The target is an RNA polymerase sigma-70 region 2 domain-containing protein from an unclassified Nocardioides, and the sequence used here may be a single domain of it.

Target sequence: MSTVDASRGAKPDADLLLCLAETAPGPDRVRLERQVVRLHKMMARDIARCYVPLGVEQGRATRLALAALLRAVRTYDHSIRLDFERYATSLIQLELSRSLQSR

The binder is a nanobody, numbered sequentially along its chain rather than by an antibody scheme.

Starting design: QVQLVESGGGLVQPGGSLRLSCAASGFTDGINIVAWFRQAPGKEREGVSWLNIGDGRTTYVDSVKDRFTISRHNANNTVYLQMNMLKPEDTAIYYCAALVIGFRGGRLIPGTYWGQGTQVTVSS

The two are predicted to dock like this:
Amino acid sequence: MSTVDASRGAKPDADLLLCLAETAPGPDRVRLERQVVRLHKMMARDIARCYVPLGVEQGRATRLALAALLRAVRTYDHSIRLDFERYATSLIQLELSRSLQSR
Amino acid sequence: QVQLVESGGGLVQPGGSLRLSCAASGFTDGINIVAWFRQAPGKEREGVSWLNIGDGRTTYVDSVKDRFTISRHNANNTVYLQMNMLKPEDTAIYYCAALVIGFRGGRLIPGTYWGQGTQVTVSS
């Protein structure tokens, strides 16, 4: 059982949570990965919102950003020199920018 | 502060050419996307061209494909829209837009920024 007290410090670090998920049993891994997704859904939506004025339909922008966030969680390697937020942002941007090309 | 300034608009005859410039200043984070939009009188603003700064990919709306070219000059942080074979239906105010994904104190700060526009008029 985790005893991390978020009220006493910084919010949970995605890099730490994903590091823990790598060695966790299947159900615990899924739970930790879902927590990372939940913590970053607003980030993904904020990025998607910036693409809407550039011509991506709002529902599609949101779906693409959330799908890219899921891929970031599943592919993040703790040896990557970027922290998770920067890694996820790069994947989200890649997917959204590709949607501009499909017009 | 951050600023986008368009220039190069004007009056031109059908079949003519113009080159628009979008000069970006004050951006402390790198710009991710630069785009050109246009708005004709009485119409909705529409996208014209997009440039991904990171990988150099370009996209164009079908109505301008093979006539317009978006490009970047690395030395002066300026993006261009070369417009050839201009038609009266290209008449519009042209706007430069920039998408920036910034980080400040560990917080993600995304934003979309717009210039004030430059008038392009294609008329005989």

The site is largely helical. Target residues M43, I47, C50, Y51, P53 and L54 form a mostly nonpolar stretch, and a more polar one runs from R86 to Q101. All structures and effects on binding described here come from computation, not measurement. Each variant is built on the best design so far and compared with it.

Q: The binder's F103, in CDR3, rests against target R86. What does F103->E do?

A: Predicted affinity falls. The glutamate forms a salt bridge with R86, but binder L108 loses contact with target I47. An exposed charge pair may be worth less than the packing of a ring.

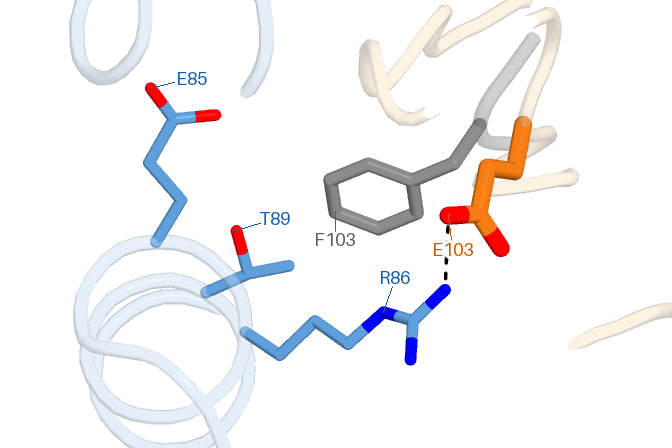
F103->E near target E85, R86 and T89, with the old side chain gray, the new one orange and target residues blue. Each close-up shows one of several predicted models, with close polar atoms joined by dashes; the text goes by what most predictions agree on, which may be fewer bonds.

Q: Binder L99, also in CDR3, sits against target C50, Y51 and L54. How does L99->W fare?

A: It comes out far behind in the prediction, with no reliable binding pose. Tryptophan is probably too bulky for the space leucine fills.

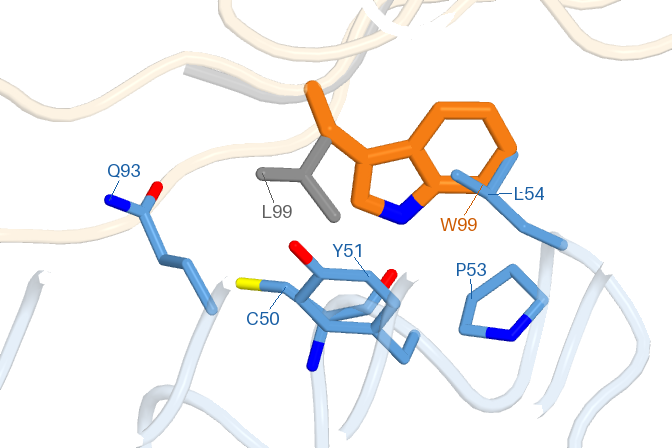
L99->W, laid onto the earlier design's pose, beside target C50, Y51 and L54.

Q: In CDR3, binder T112 hydrogen-bonds to the backbone of target C50. What follows from T112->A?

A: Computed binding drops sharply, and the model cannot place the nanobody with confidence. Alanine has no hydroxyl for that bond and likely offers too little surface to compensate.

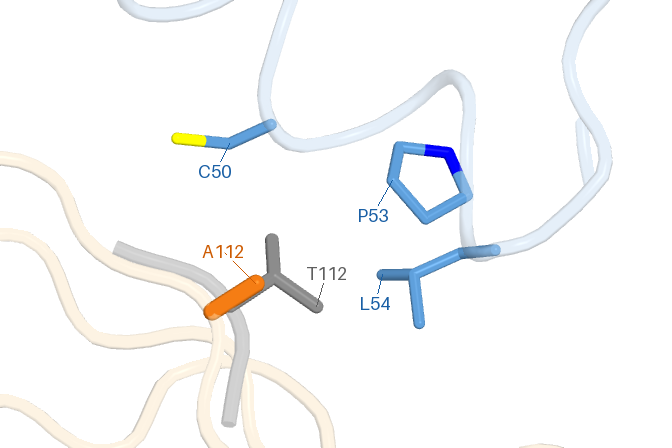
T112->A with target C50, P53 and L54.

Q: The binder's I33, in CDR1, touches target Y51 and L54. What about I33->E?

A: The calculation disfavors it. The glutamate instead hydrogen-bonds to target S97 and touches L100, which apparently does not repay the lost nonpolar contact with Y51 and L54.

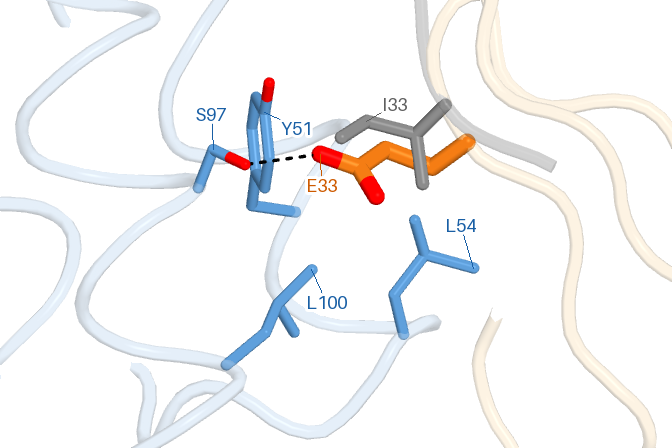
I33->E among target Y51, L54, S97 and L100.

Q: In CDR3, binder I101 lies against target I47, T89 and Q93, F103 against R86, and T112 bonds to C50. What happens with I101->Q/F103->D/T112->V?

A: Predicted affinity plunges, and no dependable pose emerges. Two nonpolar side chains turn polar and a hydroxyl disappears, but the blame cannot be assigned to any one substitution.

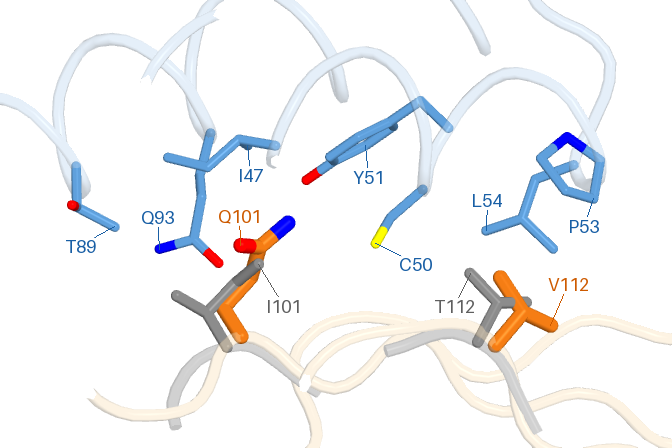
T112->V and I101->Q, laid onto the earlier design's pose, near target I47, C50, L54, T89 and Q93.

Q: Binder R57, in CDR2, lies close to another positive charge, target R98. How does R57->E compare?

A: It comes out behind in the prediction. The glutamate touches target Q101 but makes no salt bridge with R98. Removing a repulsion might be expected to help, and the contacts do not explain the loss.

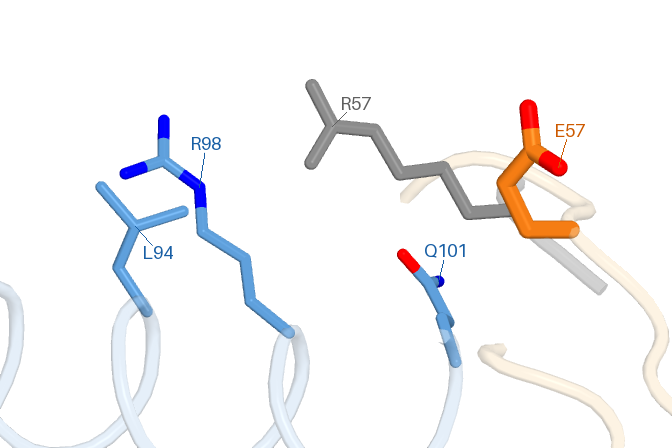
R57->E near target L94, R98 and Q101.

Q: The binder's G111, in CDR3, only grazes target C50. What is the effect of G111->P?

A: Computed binding goes down steeply, leaving the pose uncertain. Proline restricts the backbone and may distort the loop between P110 and T112, both of which contact the target.

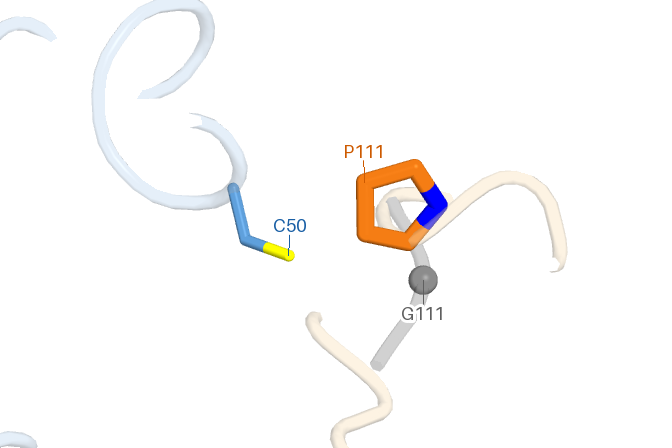
G111->P beside target C50.

Q: In CDR2, binder W50 hydrogen-bonds to the backbone of target L54 and touches L100, while N52 bonds to target S97. In CDR3, L99 meets target C50, Y51 and L54. What comes of W50->Y/N52->S/L99->Y?

A: The set is strongly disfavored by the calculation and yields no convincing complex. Tyrosine may crowd position 99, as tryptophan seemed to, though the CDR2 substitutions could matter as much.

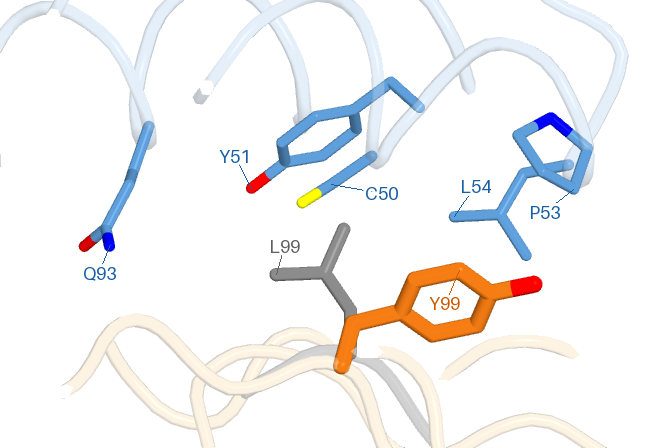
L99->Y with target C50, Y51 and L54.

Q: Binder T112 donates its hydrogen bond to the target's C50 backbone. Where does T112->D lead?

A: It is expected to hurt badly, and the nanobody finds no settled position. Aspartate normally cannot donate that bond, and its charge probably sits poorly near target P53 and L54.

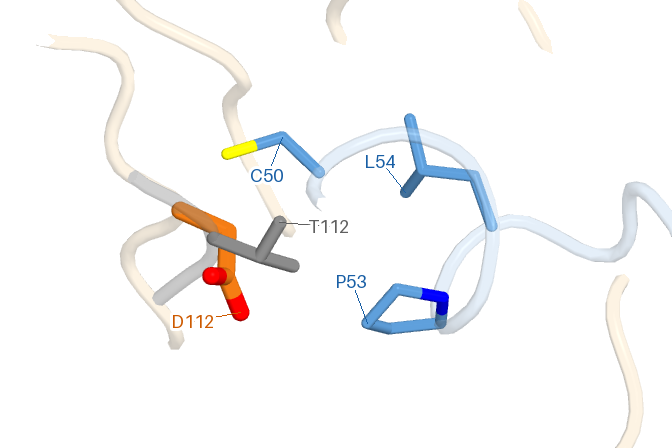
T112->D next to target C50, P53 and L54.

Q: Back at binder R57, the neighbor of target R98, what does R57->I do?

A: Predicted affinity falls a long way, with no trustworthy pose. The original contacts give no clear reason, though this position may prefer a long, flexible, polar side chain to a branched, nonpolar one.

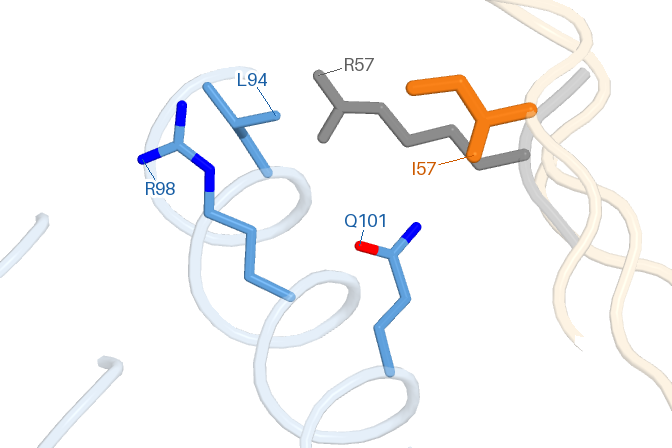
R57->I alongside target L94, R98 and Q101.

Q: How does L99->G affect a binder position that touches target C50, Y51 and L54?

A: The variant lands far behind in the prediction and cannot be docked reliably. Glycine presumably leaves a gap in the nonpolar interface and loosens the loop.

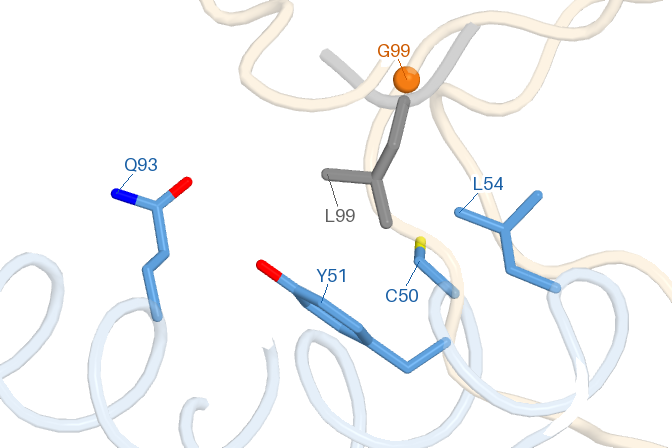
L99->G, laid onto the earlier design's pose, near target C50, Y51 and L54.

Q: Binder G30, in CDR1, has no consistent target contact, I33 touches target Y51 and L54, and T112 bonds to C50. What about G30->S/I33->V/T112->N?

A: Computed binding goes far down, and the arrangement of the complex is unclear. Valine may shorten the reach to Y51 and asparagine may misplace the hydrogen bond, but these effects are not separated.

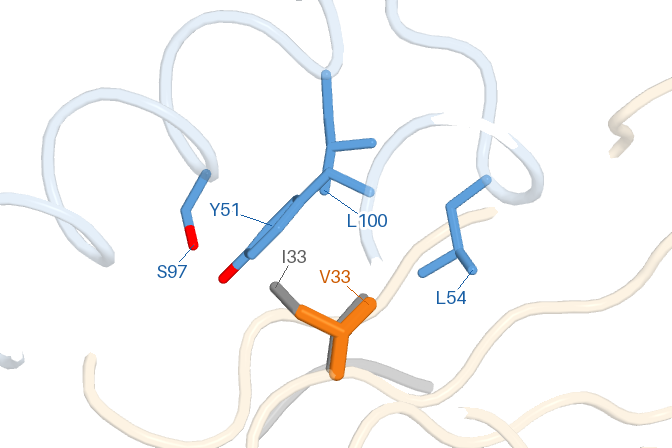
I33->V among target Y51, L54, S97 and L100.

Q: The binder's I101 is nestled against target I47, T89 and Q93. What follows from I101->L?

A: Predicted affinity rises, and this becomes the best design so far. Leucine touches the same three residues, so the contacts alone do not explain the gain. It keeps the size and nonpolar character while branching farther from the backbone, which may fit better.

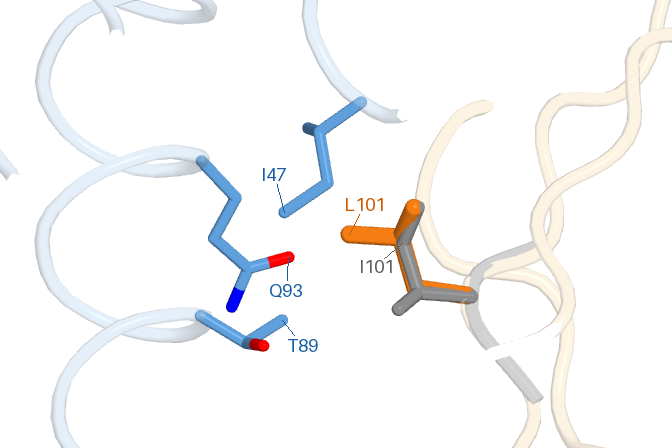
I101->L with target I47, T89 and Q93.

Q: Binder A35, in CDR1, makes only faint contact with target L54. How does A35->I fare?

A: The calculation disfavors it heavily. Isoleucine does press on L54, and binder N32 gains contact with target Q93. However, binder W50 and T112 lose their hydrogen bonds to the target backbone, and framework W114 leaves target P53. The added bulk seems to push the partners out of register.

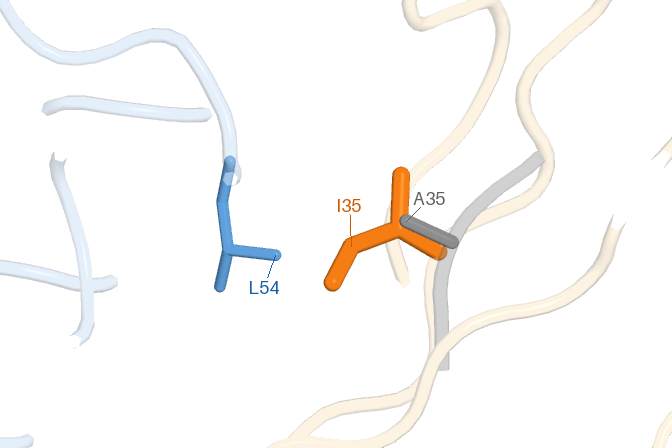
A35->I beside target L54.

Q: Binder W50 now touches target L100 and R103 as well as bonding to the L54 backbone. What is the effect of W50->V?

A: It is expected to hurt greatly, and no credible pose remains. Valine lacks both the broad ring and its hydrogen-bond donor, and either loss could be responsible.

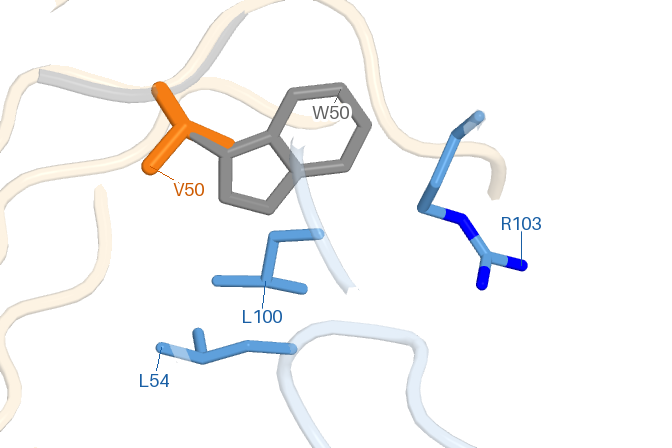
W50->V, laid onto the earlier design's pose, near target L54, L100 and R103.

Q: Binder L99 still lies against target C50, Y51 and L54. What happens with L99->Q?

A: Computed binding drops steeply, without a well-defined complex. Glutamine is near leucine in size but polar. Together with the tryptophan and glycine results, this suggests that both size and nonpolar character matter here.

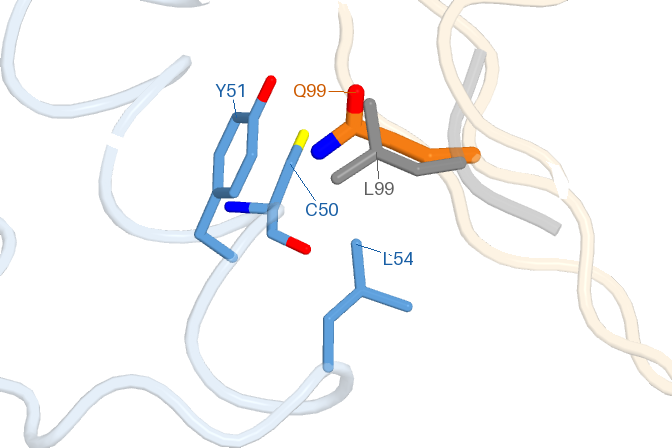
L99->Q with target C50, Y51 and L54.

Q: In CDR3, binder P110 rests on target D46 and C50. How does P110->V compare?

A: It comes out ahead in the prediction and is carried forward with L101. Valine contacts target I47 and C50, and binder T112 gains contact with target L54, while binder T59 loses target Q101. A branched nonpolar side chain on a freer backbone may settle better against this helix.

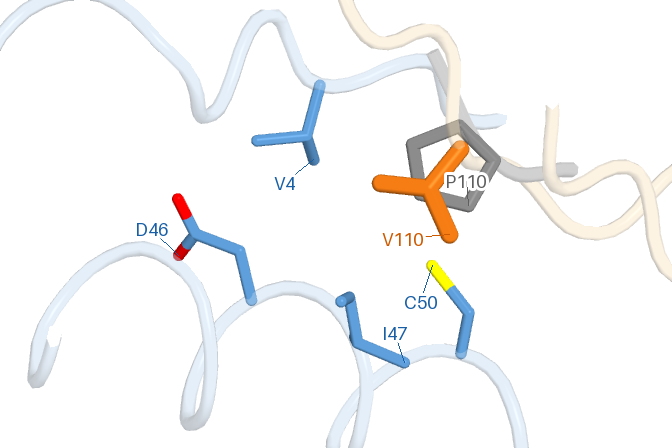
P110->V near target D46, I47 and C50.

Q: Binder N32, in CDR1, now hydrogen-bonds to target Q93, and L108, in CDR3, covers target M43 and I47. T112 bonds to C50 and touches P53 and L54. What comes of N32->H/L108->A/T112->S?

A: Predicted affinity falls sharply, and the model offers no firm pose. Alanine and serine both remove nonpolar surface, a plausible cause, but histidine could also contribute.

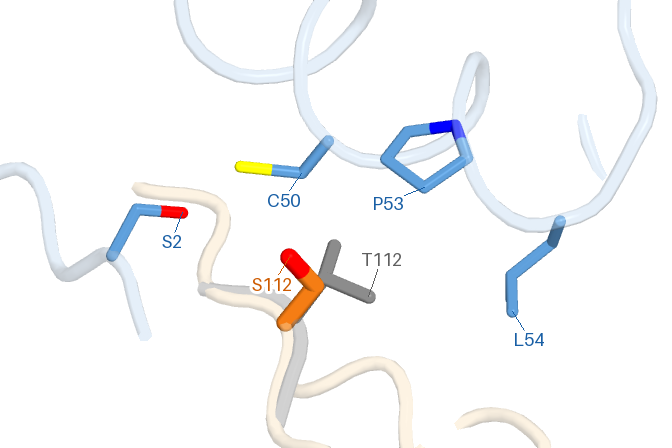
T112->S, laid onto the earlier design's pose, beside target C50, P53 and L54.

Q: At this stage binder N52 just brushes target S97, R57 touches target Q101, and T112 keeps its bond to C50 and its contacts with P53 and L54. What does N52->W/R57->K/T112->F do?

A: The calculation favors it, and all three substitutions are kept. W52 hydrogen-bonds to S97 and spreads over S97, L100 and Q101, while K57 stays on Q101. F112 gives up the hydrogen bond and lies against C50, P53 and L54. Elsewhere, binder V110 gains target D46, N32 loses its bond to Q93, and W50 loses L100.

Broader aromatic packing may explain the gain, though no single substitution can be credited. The hydrogen bond from position 112 is evidently dispensable in this combination.

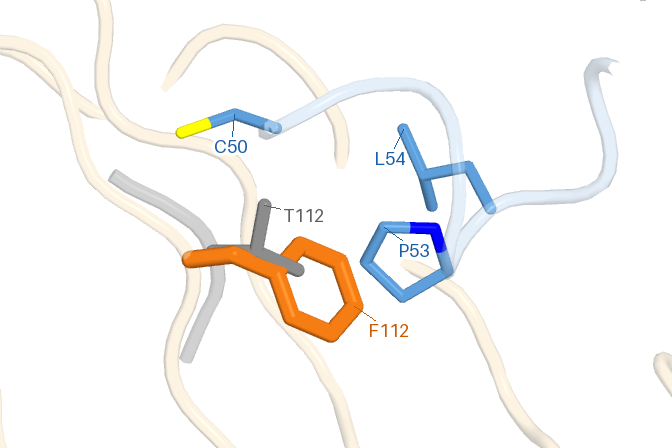
T112->F with target C50, P53 and L54.

The best design overall carries N52->W/R57->K/I101->L/P110->V/T112->F. It comes out far ahead of the starting design in the prediction, with a confidently modelled interface.

Final design: QVQLVESGGGLVQPGGSLRLSCAASGFTDGINIVAWFRQAPGKEREGVSWLWIGDGKTTYVDSVKDRFTISRHNANNTVYLQMNMLKPEDTAIYYCAALVLGFRGGRLIVGFYWGQGTQVTVSS

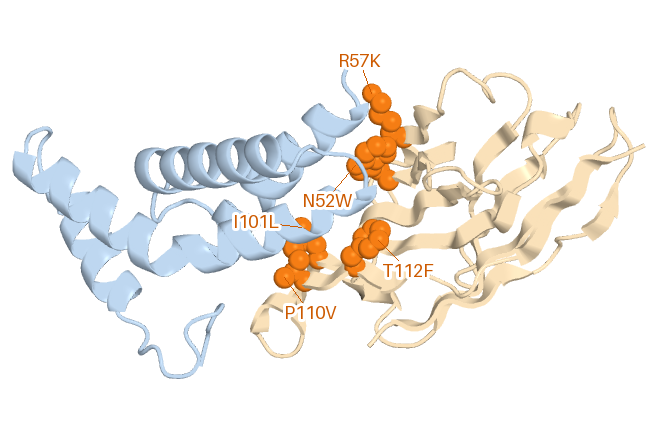
The whole final complex, with the target pale blue, the binder pale orange and side chains that differ from the start as orange spheres.

The predictions favor a binder that covers the target's C50, Y51, P53 and L54 with well-fitted nonpolar side chains. Binder L99 is central, supported by I33, framework F37 and F112, while W50 supplies a hydrogen bond to the L54 backbone. Around target I47, the calculations prefer leucine at binder position 101 and valine at 110, with L108 reaching target M43. Binder F103 provides a ring against target E85, R86 and T89. At target S97, L100 and Q101, the favored combination has tryptophan at binder position 52 and lysine at 57, though these and F112 were only tried together.

The predictions argue against trading nonpolar packing for charge at binder positions 33 and 103, and against making 99 much larger, much smaller or polar. They also disfavor added bulk at 35, valine at 50, glutamate or isoleucine at 57, proline at 111, and alanine or aspartate at 112.